The target is a DUF3240 domain-containing protein: MAMHVVLIVEVEGLKSKEAFEKHLKKEGFMPILDEEFAYEGDTSTHLFSTRAFILEVTEKGLKKSGFNACKIMFQVGENPMEAYLYNLEKDIFEEVKL

The starting binder is an antibody Fv: VH: QVQLVQSGAEVKKPGSSVKVSCKASGGIFILSKISWVRQAPGQGLEYLGWILPGFDAAKYNEKFKGRVTITADKSTSTAYMELSSLRSEDTAVYYCARRDLSLRRLRDQDYWGQGTMVTVSS VL: DVVMTQSPLSLPVTLGQPASISCRSSQSLVNSYGNTLLYWFQQRPGQSPRRLIYKASTRASGVPDRFSGSGSGTDFTLKISRVEAEDVGVYYCMQGIQRIRTFGQGTKLEIK

Predicted structure:
């Protein structure tokens, strides 16, 4: 059964929006209507795997472009929303409070 | 049903400030975008800025940066627009508008508040 | 900023006749996904604006099929195939390509 995913990205210093969005599109994330940095998709696996996928896809997209700062929030199906801030020194998304 | 209800009309003196509220109901407030647009009497529409309440992140029309502050209160699902150093040319109807990012069936619908008349007179 | 220019600014129309409103942008409104981010709004007298068309040619929910949008790049047209009394109001185009949107000046449609 597929779950709906909503992903919202707040990014600073993105060098190529085109490169970022090309990667997200390749991985199944499409823009929500005309909104910038708001994306949706579907997942057929459980929350843990989907979370790991969202974080990996977003990180790879950001790195294909170059960026200075990024915070994301997402919701997988009816699970609680999650938010992450990218730690540039540790090279990883870290969970933050919404 | 998504609904936006704005605060009532205000009469203000030049140099003062006004804060207009926009209470949202329905949908998921933190997965929405709240925009502020104004319209002077007999004039067109002018975009002030917007906020993503989930990030508490606001963006402003450069024309108004420094005088406008857009905020949101997640606990009351209410967005605010504050305009300072008021001038007579700030007399306008101020609208909030909402795009809901969480519900696919509601995304092609347009949600506007009823408008708030702000009159700046000496 | 992207400048949006409408013509005409005033449009008297005979009831039942077609109407056409032009909008031109100072730069392309096509985004990286190939979507054209051009909107049309209607504001009836005394009412809040309402979205008629998004992505240049897609009617919003509940908008009668007598309204149609066309164009690409920088030149756009809103057409009303047969004007009805309820269509009186001001029509605005708006660009969605920049974070801060800008509107055209508006076109006031009146029944003559």
């Amino acid at each position: 059964m597929a779950m709906h995913v909503v992903l919202i990205v707040e990014v600073e210093g993105l060098k190529s929006k085109e490169a970022f969005e090309k990667h997200l599109k390749k991985e199944g994330f499409m823009p929500i209507l005309d909104e910038e940095f708001a994306y949706e998709g579907d997942t057929s696996t459980h929350l843990f795997s989907t979370r790991a996928f969202i974080l990996e896809v977003t990180e790879k997209g950001l790195k294909k472009s170059g960026f200075n700062a990024c915070k994301i929030m997402f919701q997988v199906g009816e699970n609680p929303m999650e938010a992450y801030l990218y730690n540039l020194e540790k090279d990883i998304f870290e969970e933050v409070k919404l | 049903q998504v609904q936006l209800v704005q605060s009532g009309a205000e009469v203000k003196k030049p140099g003062s400030s006004v804060k207009v509220s926009c209470k949202a109901s329905g949908g998921i407030f933190i997965l929405s975008k709240i925009s502020w647009v104004r319209q002077a009497p007999g004039q067109g529409l002018e975009y002030l800025g917007w906020i993503l309440p989930g990030f508490d992140a606001a963006k402003y029309n450069e024309k108004f940066k420094g005088r406008v502050t857009i905020t949101a209160d997640k606990s009351t699902s209410t967005a605010y627009m504050e305009l300072s150093s008021l001038r007579s040319e700030d007399t306008a109807v101020y609208y909030c508008a909402r795009r809901d990012l969480s519900l696919r069936r509601l995304r092609d619908q347009d949600y506007w508040g009823q408008g708030t008349m702000v009159t700046v007179s000496s | 900023d992207v400048v949006m220019t409408q013509s005409p600014l005033s449009l008297p129309v005979t009831l039942g006749q077609p109407a056409s409103i032009s909008c031109r942008s100072s730069q392309s409104l096509v985004n990286s996904y190939g979507n054209t981010l051009l909107y049309w709004f209607q504001q009836r007298p005394g009412q809040s604006p309402r979205r008629l068309i998004y992505k240049a040619s897609t009617r919003a929910s509940g908008v009668p099929d007598r309204f149609s949008g066309s164009g690409s790049g920088t030149d756009f047209t809103l057409k009303i195939s047969r004007v009805e009394a309820e269509d009186v109001g001001v029509y605005y185009c708006m660009q969605g390509i920049q974070r801060i949107r800008t509107f055209g000046q508006g076109t006031k449609l009146e029944i003559k």

The site combines a strand surface, including hydrophobic Val6, Ile8 and Met73 and acidic Glu10, Glu40 and Asp42, with a loop where Ile32 and Leu33 lead into Asp34, Glu35 and Glu36. Target residues have no prefix, while binder residues carry H: or L: for the heavy or light chain and are numbered sequentially along each.

All structures and binding outcomes here are computed predictions, not measurements. Each trial mutates the best design so far, the incumbent, and is compared with it.

## Trial 1: Along CDR-H3

H:L101I + H:R107K + H:D108Y leaves the binder's predicted hold on the target looser, so the starting design stays. H:Ile101 keeps the leucine's partners, and H:Tyr108 finds no lasting one. H:Lys107 loses the arginine's contacts with Ile32 and Leu33 and its salt bridge to Glu40, and H:Arg104 lets go of Glu40 too. Positive charge alone may not be enough at H:107.

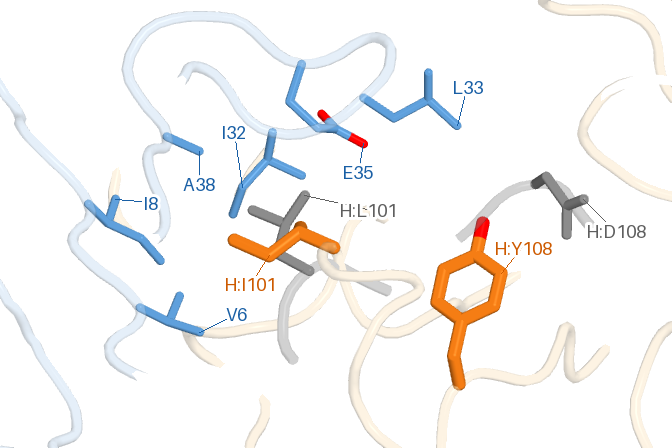
H:L101I and H:D108Y near Ile8, Ile32, Leu33 and Glu35, with old side chains gray, new ones orange and target residues blue. Only one of the repeated predictions is pictured each time, with dashes for its possible hydrogen bonds; the discussion ignores those that don't recur across predictions.

## Trial 2: CDR-H2 and CDR-L3

H:F55L + H:A57K + L:R99H weakens predicted binding and is dropped. H:Leu55 keeps most of the phenylalanine's contacts but misses Ile72, while H:Lys57 rests against Glu10. L:His99 replaces a salt bridge to Glu36 with a hydrogen bond. The bridges from H:Lys59 to Glu10 and H:Arg99 to Asp34 also disappear, so poorer charge pairing may contribute.

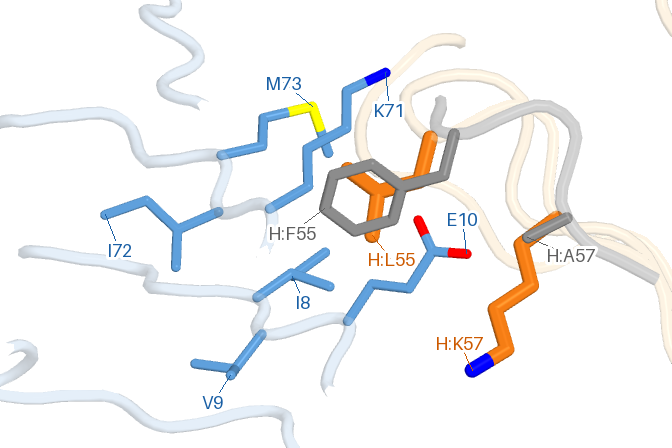
H:F55L and H:A57K beside Ile8, Glu10, Lys71, Ile72 and Met73.

## Trial 3: Exchanging aromatics

H:F55T + H:R99Y + L:Y33S is expected to impair binding severely, and the incumbent stands. The mutant cannot be placed reliably on the target, so its contacts are unknown. Previously, H:Phe55 covered the strands around Ile8, H:Arg99 paired with Asp34 and Glu35, and L:Tyr33 lay against Glu21 and Pro31. Disturbing these separate patches together may be too much.

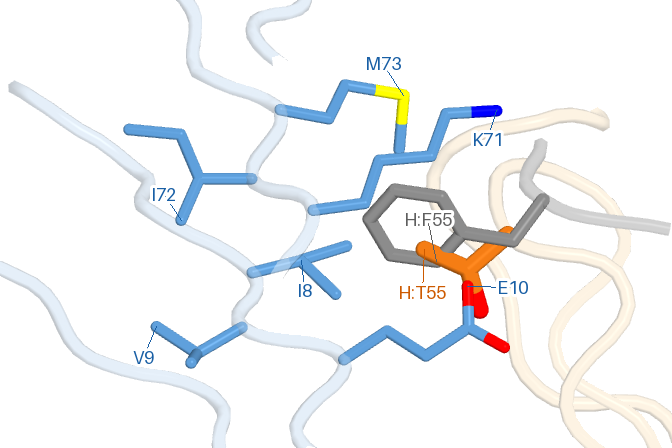
H:F55T with Ile8, Glu10, Lys71 and Met73.

## Trial 4: Moving positive charges

Computed for H:K59S + H:L101R + H:R107H: much weaker binding, so the set is discarded. Again, no dependable structure of the complex emerges. The mutations remove the side chains that paired with Glu10 and Glu40, and put a long, charged arginine where leucine met Ile8 and Ile32. Any of these could be costly.

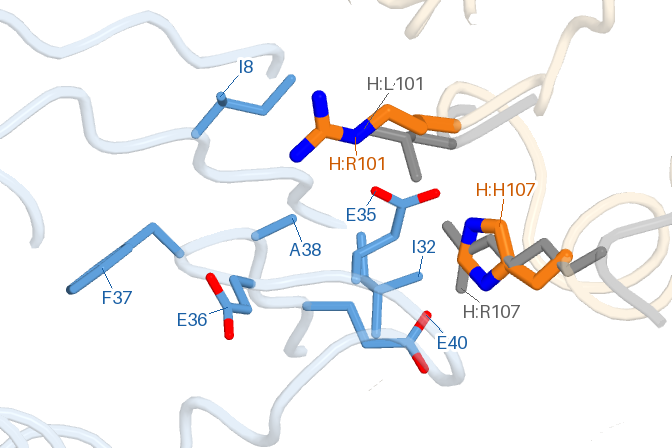
H:L101R and H:R107H with Ile8, Ile32, Glu35 and Glu40.

## Trial 5: Facing the acidic loop

L:Y39K + L:R99M leaves the modelled hold about as it was, and the incumbent remains. L:Lys39 forms a salt bridge to Asp34 where tyrosine offered a hydrogen bond. L:Met99 stays against Phe37 but gives up the bridge to Glu36. These changes, along with shifts elsewhere, may roughly cancel.

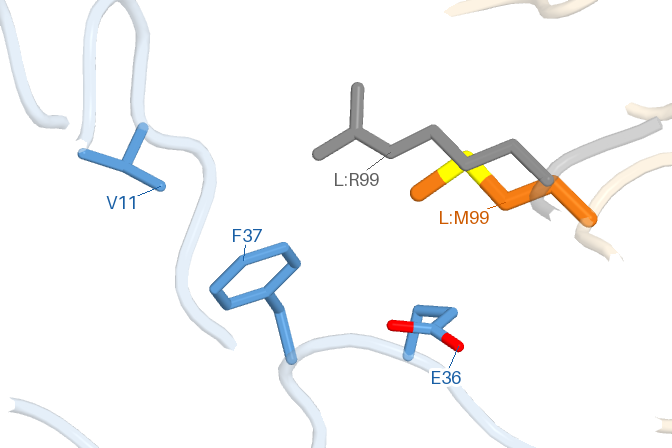
L:R99M near Val11, Glu36 and Phe37.

## Trial 6: Rings in the light chain

L:L37Y + L:R99H weakens computed binding and is not kept. The bulkier L:Tyr37 loses the leucine's contact with Asp34, and L:His99 touches Glu36 without a salt bridge, as expected of a mostly neutral side chain. A new bridge from L:Arg51 to Asp34 apparently does not compensate.

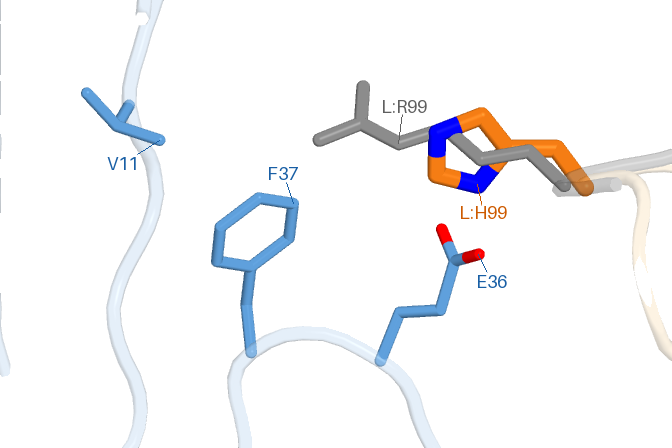
L:R99H beside Val11, Glu36 and Phe37.

## Trial 7: Smaller or more polar

H:I28T + H:S102G + H:L103N is predicted to improve binding and becomes the incumbent. H:Thr28 loses a faint contact with Gln75, H:Gly102 grazes Val6 as well as His4, and H:103 has no stable partner before or after. The contacts do not explain the gain, though glycine might let CDR-H3 settle more easily.

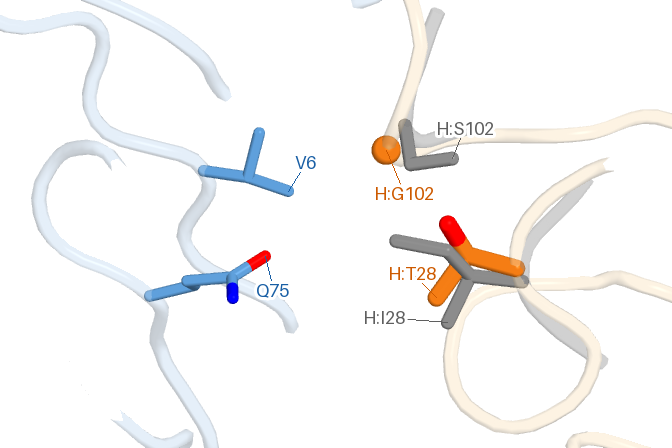
H:S102G and H:I28T with Val6 and Gln75.

## Trial 8: Heavy-chain aromatics

Computed for H:G54W + H:F55Y + H:R107F: weaker binding, leaving the incumbent in place. H:Trp54 takes over the patch that H:Phe55 occupied, while H:Tyr55 reaches only Glu10 and Lys71. H:Phe107 lies against His4, Ile32 and Glu40 but cannot form a salt bridge, and L:Arg99 loses its bridge to Glu36. The added rings seem a poor trade for those charge pairs.

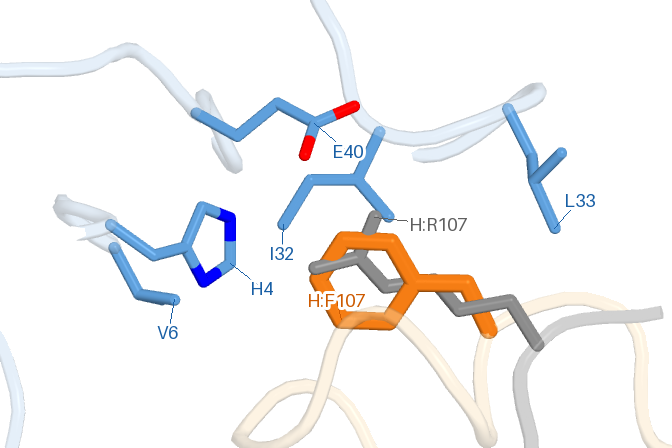
H:R107F among His4, Ile32, Leu33 and Glu40.

## Trial 9: CDR-H1 and CDR-H2

H:I30L + H:F55K makes the predicted hold tighter, and both mutations carry forward. H:Leu30 keeps Met81 and adds Leu98. H:Lys55 retains only Ile8 and Glu10 from the phenylalanine's footprint; its charge may suit the acidic surroundings, although it forms no salt bridge. Elsewhere, H:Arg99 loses its bridge to Asp34 and gains a hydrogen bond to the Leu33 backbone. Neither mutation can be credited alone.

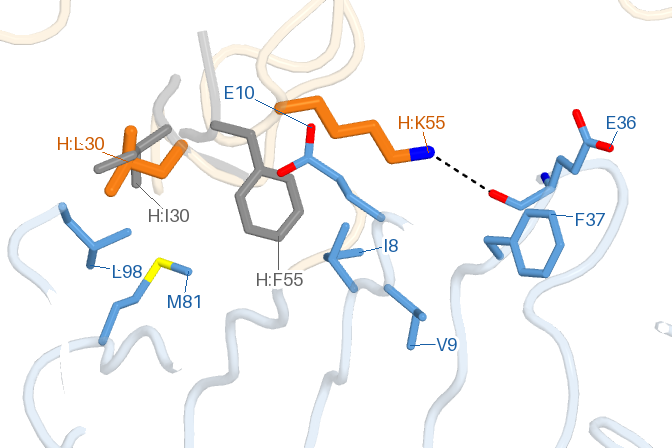
H:F55K and H:I30L with Ile8, Glu10, Met81 and Leu98.

## Trial 10: CDR-H1 and CDR-L2

H:K33R + L:T58E + L:A60I has essentially no effect on predicted binding and is not adopted. H:Arg33 preserves the lysine's salt bridge to Glu35, suggesting that either basic residue serves. The light-chain positions make no persistent contact before or after.

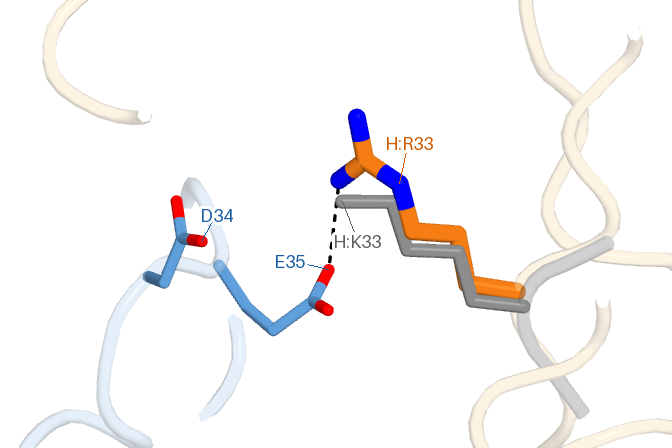
H:K33R next to Asp34 and Glu35.

## Trial 11: Threonine, lysine and methionine

H:L30T + H:A57K + L:R99M is expected to impair binding, so the incumbent stays. The shorter, more polar H:Thr30 loses Leu98 and only brushes Met81. H:Lys57 finds no partner, and L:Met99 touches Glu36 without the arginine's salt bridge. Since L:R99M was tolerated in trial 5, lost packing at H:30 is a plausible cause.

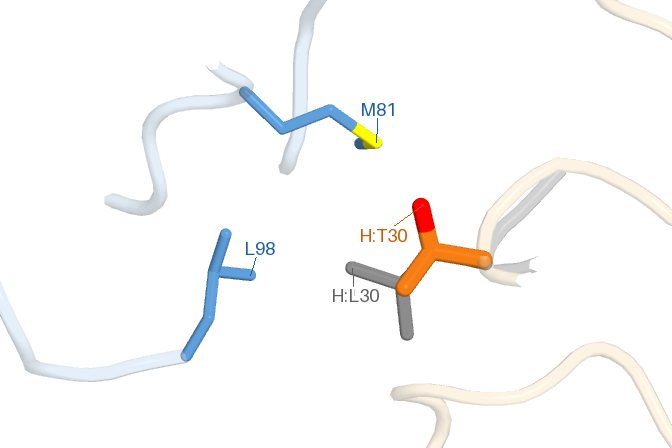
H:L30T near Met81 and Leu98.

## Trial 12: Across three loops

Computed for H:L31M + H:R107H + L:Y33I: far weaker binding, and the set is rejected. H:Met31 extends the leucine's reach to Met73, Phe74 and Gln75. However, H:His107 loses the bridge to Glu40, and L:Ile33 gives up the tyrosine's hydrogen bond to Glu21 and its contact with Pro31. These losses may outweigh any benefit of broader packing.

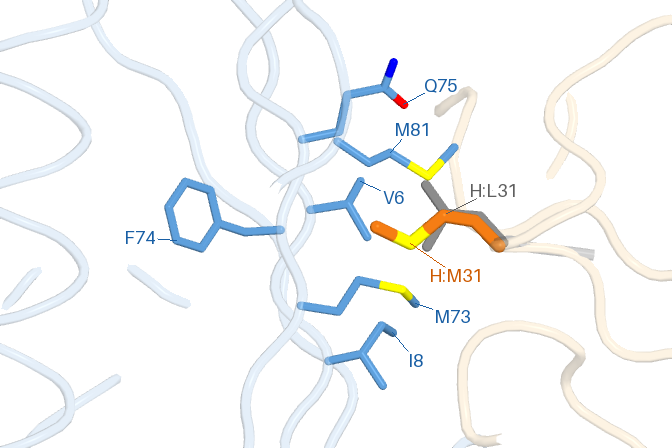
H:L31M among Val6, Ile8, Met73, Phe74, Gln75 and Met81.

## Trial 13: Changing side-chain reach

H:L31W + H:R104K + L:N35Q leaves the modelled hold much looser and is dropped. H:Trp31 covers more of the strands and hydrogen-bonds to Gln75, while L:Gln35 keeps the contact with Leu33. H:Lys104 loses the hydrogen bond to His4 and the bridges to Glu40 and Asp42. Lysine's single amino group probably cannot replace arginine's broad, branched tip, though the tryptophan's bulk may also hurt.

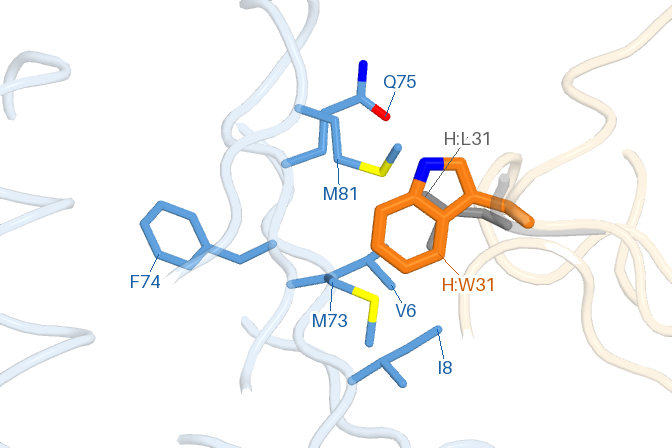
H:L31W with Val6, Ile8, Met73, Gln75 and Met81.

## Trial 14: A lysine and two acids

H:R105K + L:N31D + L:T58E improves predicted binding and becomes the incumbent. None of these positions holds a lasting contact before or after, although L:Tyr33 now also rests against Glu21. The effect may be indirect, perhaps through loop shape, but the contacts do not settle it.

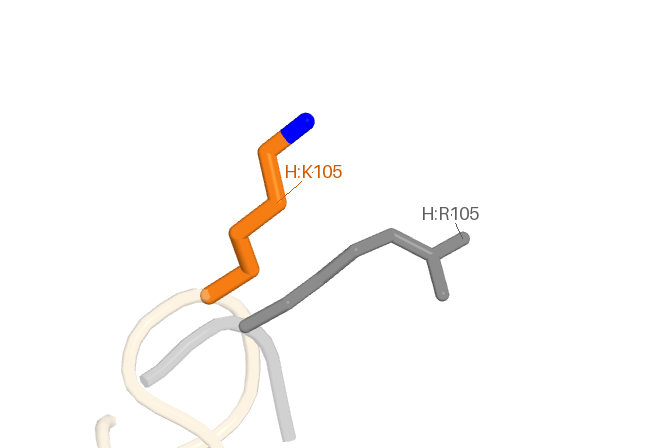
H:R105K, with no target residue close enough to be drawn.

## Trial 15: Heavy-chain charges

H:K33R + H:R99Y + H:D110E is expected to make little difference to binding, so the incumbent remains. H:Tyr99 keeps the hydrogen bond to the Leu33 backbone but loses the bridge to Glu35. Other basic residues appear to cover for it: H:Arg33 pairs with Asp34 as well as Glu35, and H:Lys55 now pairs with Glu35. H:110 stays out of the interface.

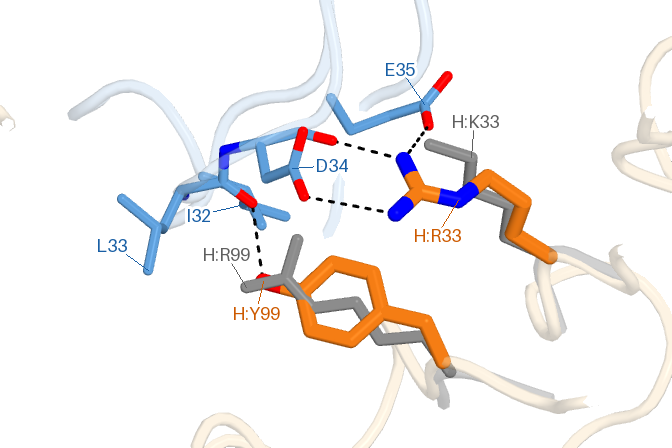
H:R99Y and H:K33R beside Ile32, Leu33, Asp34 and Glu35.

## Trial 16: A ring, an acid and a base

Computed for H:L31F + H:G54D + L:Y39K: much weaker binding, and the incumbent stands. H:Phe31 adds Met73 and Phe74 to its contacts, but H:Leu52 loses Ile8 and Met73. H:Asp54 pairs with Lys71 yet sits near the like-charged Glu10. L:Lys39 bridges to Asp34, as in the neutral trial 5, so crowding at H:31 or repulsion at H:54 seems the likelier cause.

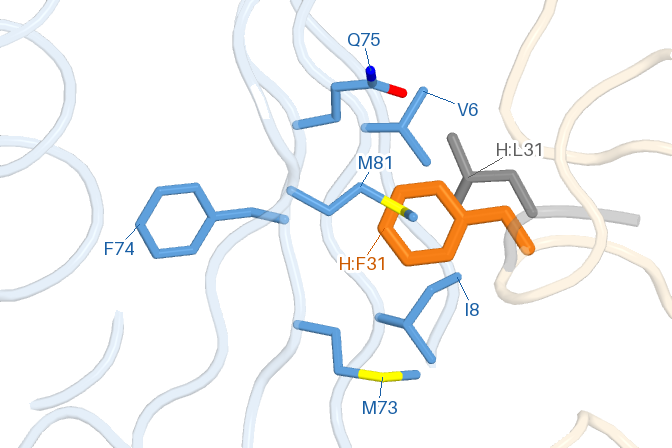
H:L31F among Val6, Ile8, Met73, Phe74 and Met81.

## The final design

The best design comes from trial 14 and is predicted to bind far better than the start. It carries H:I28T + H:I30L + H:F55K + H:S102G + H:L103N + H:R105K + L:N31D + L:T58E.

Its sequence is: VH: QVQLVQSGAEVKKPGSSVKVSCKASGGTFLLSKISWVRQAPGQGLEYLGWILPGKDAAKYNEKFKGRVTITADKSTSTAYMELSSLRSEDTAVYYCARRDLGNRKLRDQDYWGQGTMVTVSS VL: DVVMTQSPLSLPVTLGQPASISCRSSQSLVDSYGNTLLYWFQQRPGQSPRRLIYKASERASGVPDRFSGSGSGTDFTLKISRVEAEDVGVYYCMQGIQRIRTFGQGTKLEIK

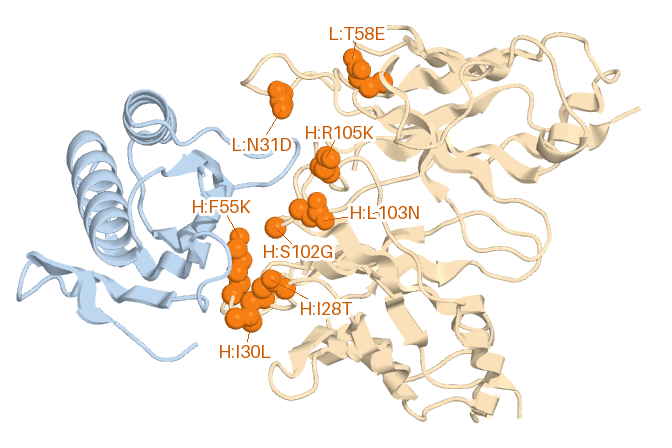
The final complex, with the target pale blue, the binder pale orange and side chains that differ from the start as orange spheres.

## What this target wants

The predictions favor basic side chains facing the target's acids, although no trial isolates a single mutation. Arginine looks preferable at H:104, against Glu40 and Asp42, and at H:107, against Ile32 and Glu40: every set replacing either fares worse. The loop from Asp34 to Glu36, held by H:Lys33, H:Arg99, L:Tyr39, L:Arg99 and L:Arg101, seems more forgiving when another residue supplies a lost charge pair.

On the hydrophobic surface, the predictions favor medium-sized aliphatic residues: H:Leu30 on Met81 and Leu98, H:Leu31 on Val6 and Ile8, H:Leu52 on Ile8 and Met73, and H:Leu101 on Ile32. They also favor keeping L:Tyr33 against Glu21 and Pro31, whereas H:55 can do without a ring and accepts lysine.

They argue against a small polar residue at H:30, an acid at H:54 and the loss of salt bridges to Glu40. Methionine, phenylalanine and tryptophan at H:31 also warrant caution: each touches more of the target than leucine, yet each appears only in a design predicted to bind much more weakly.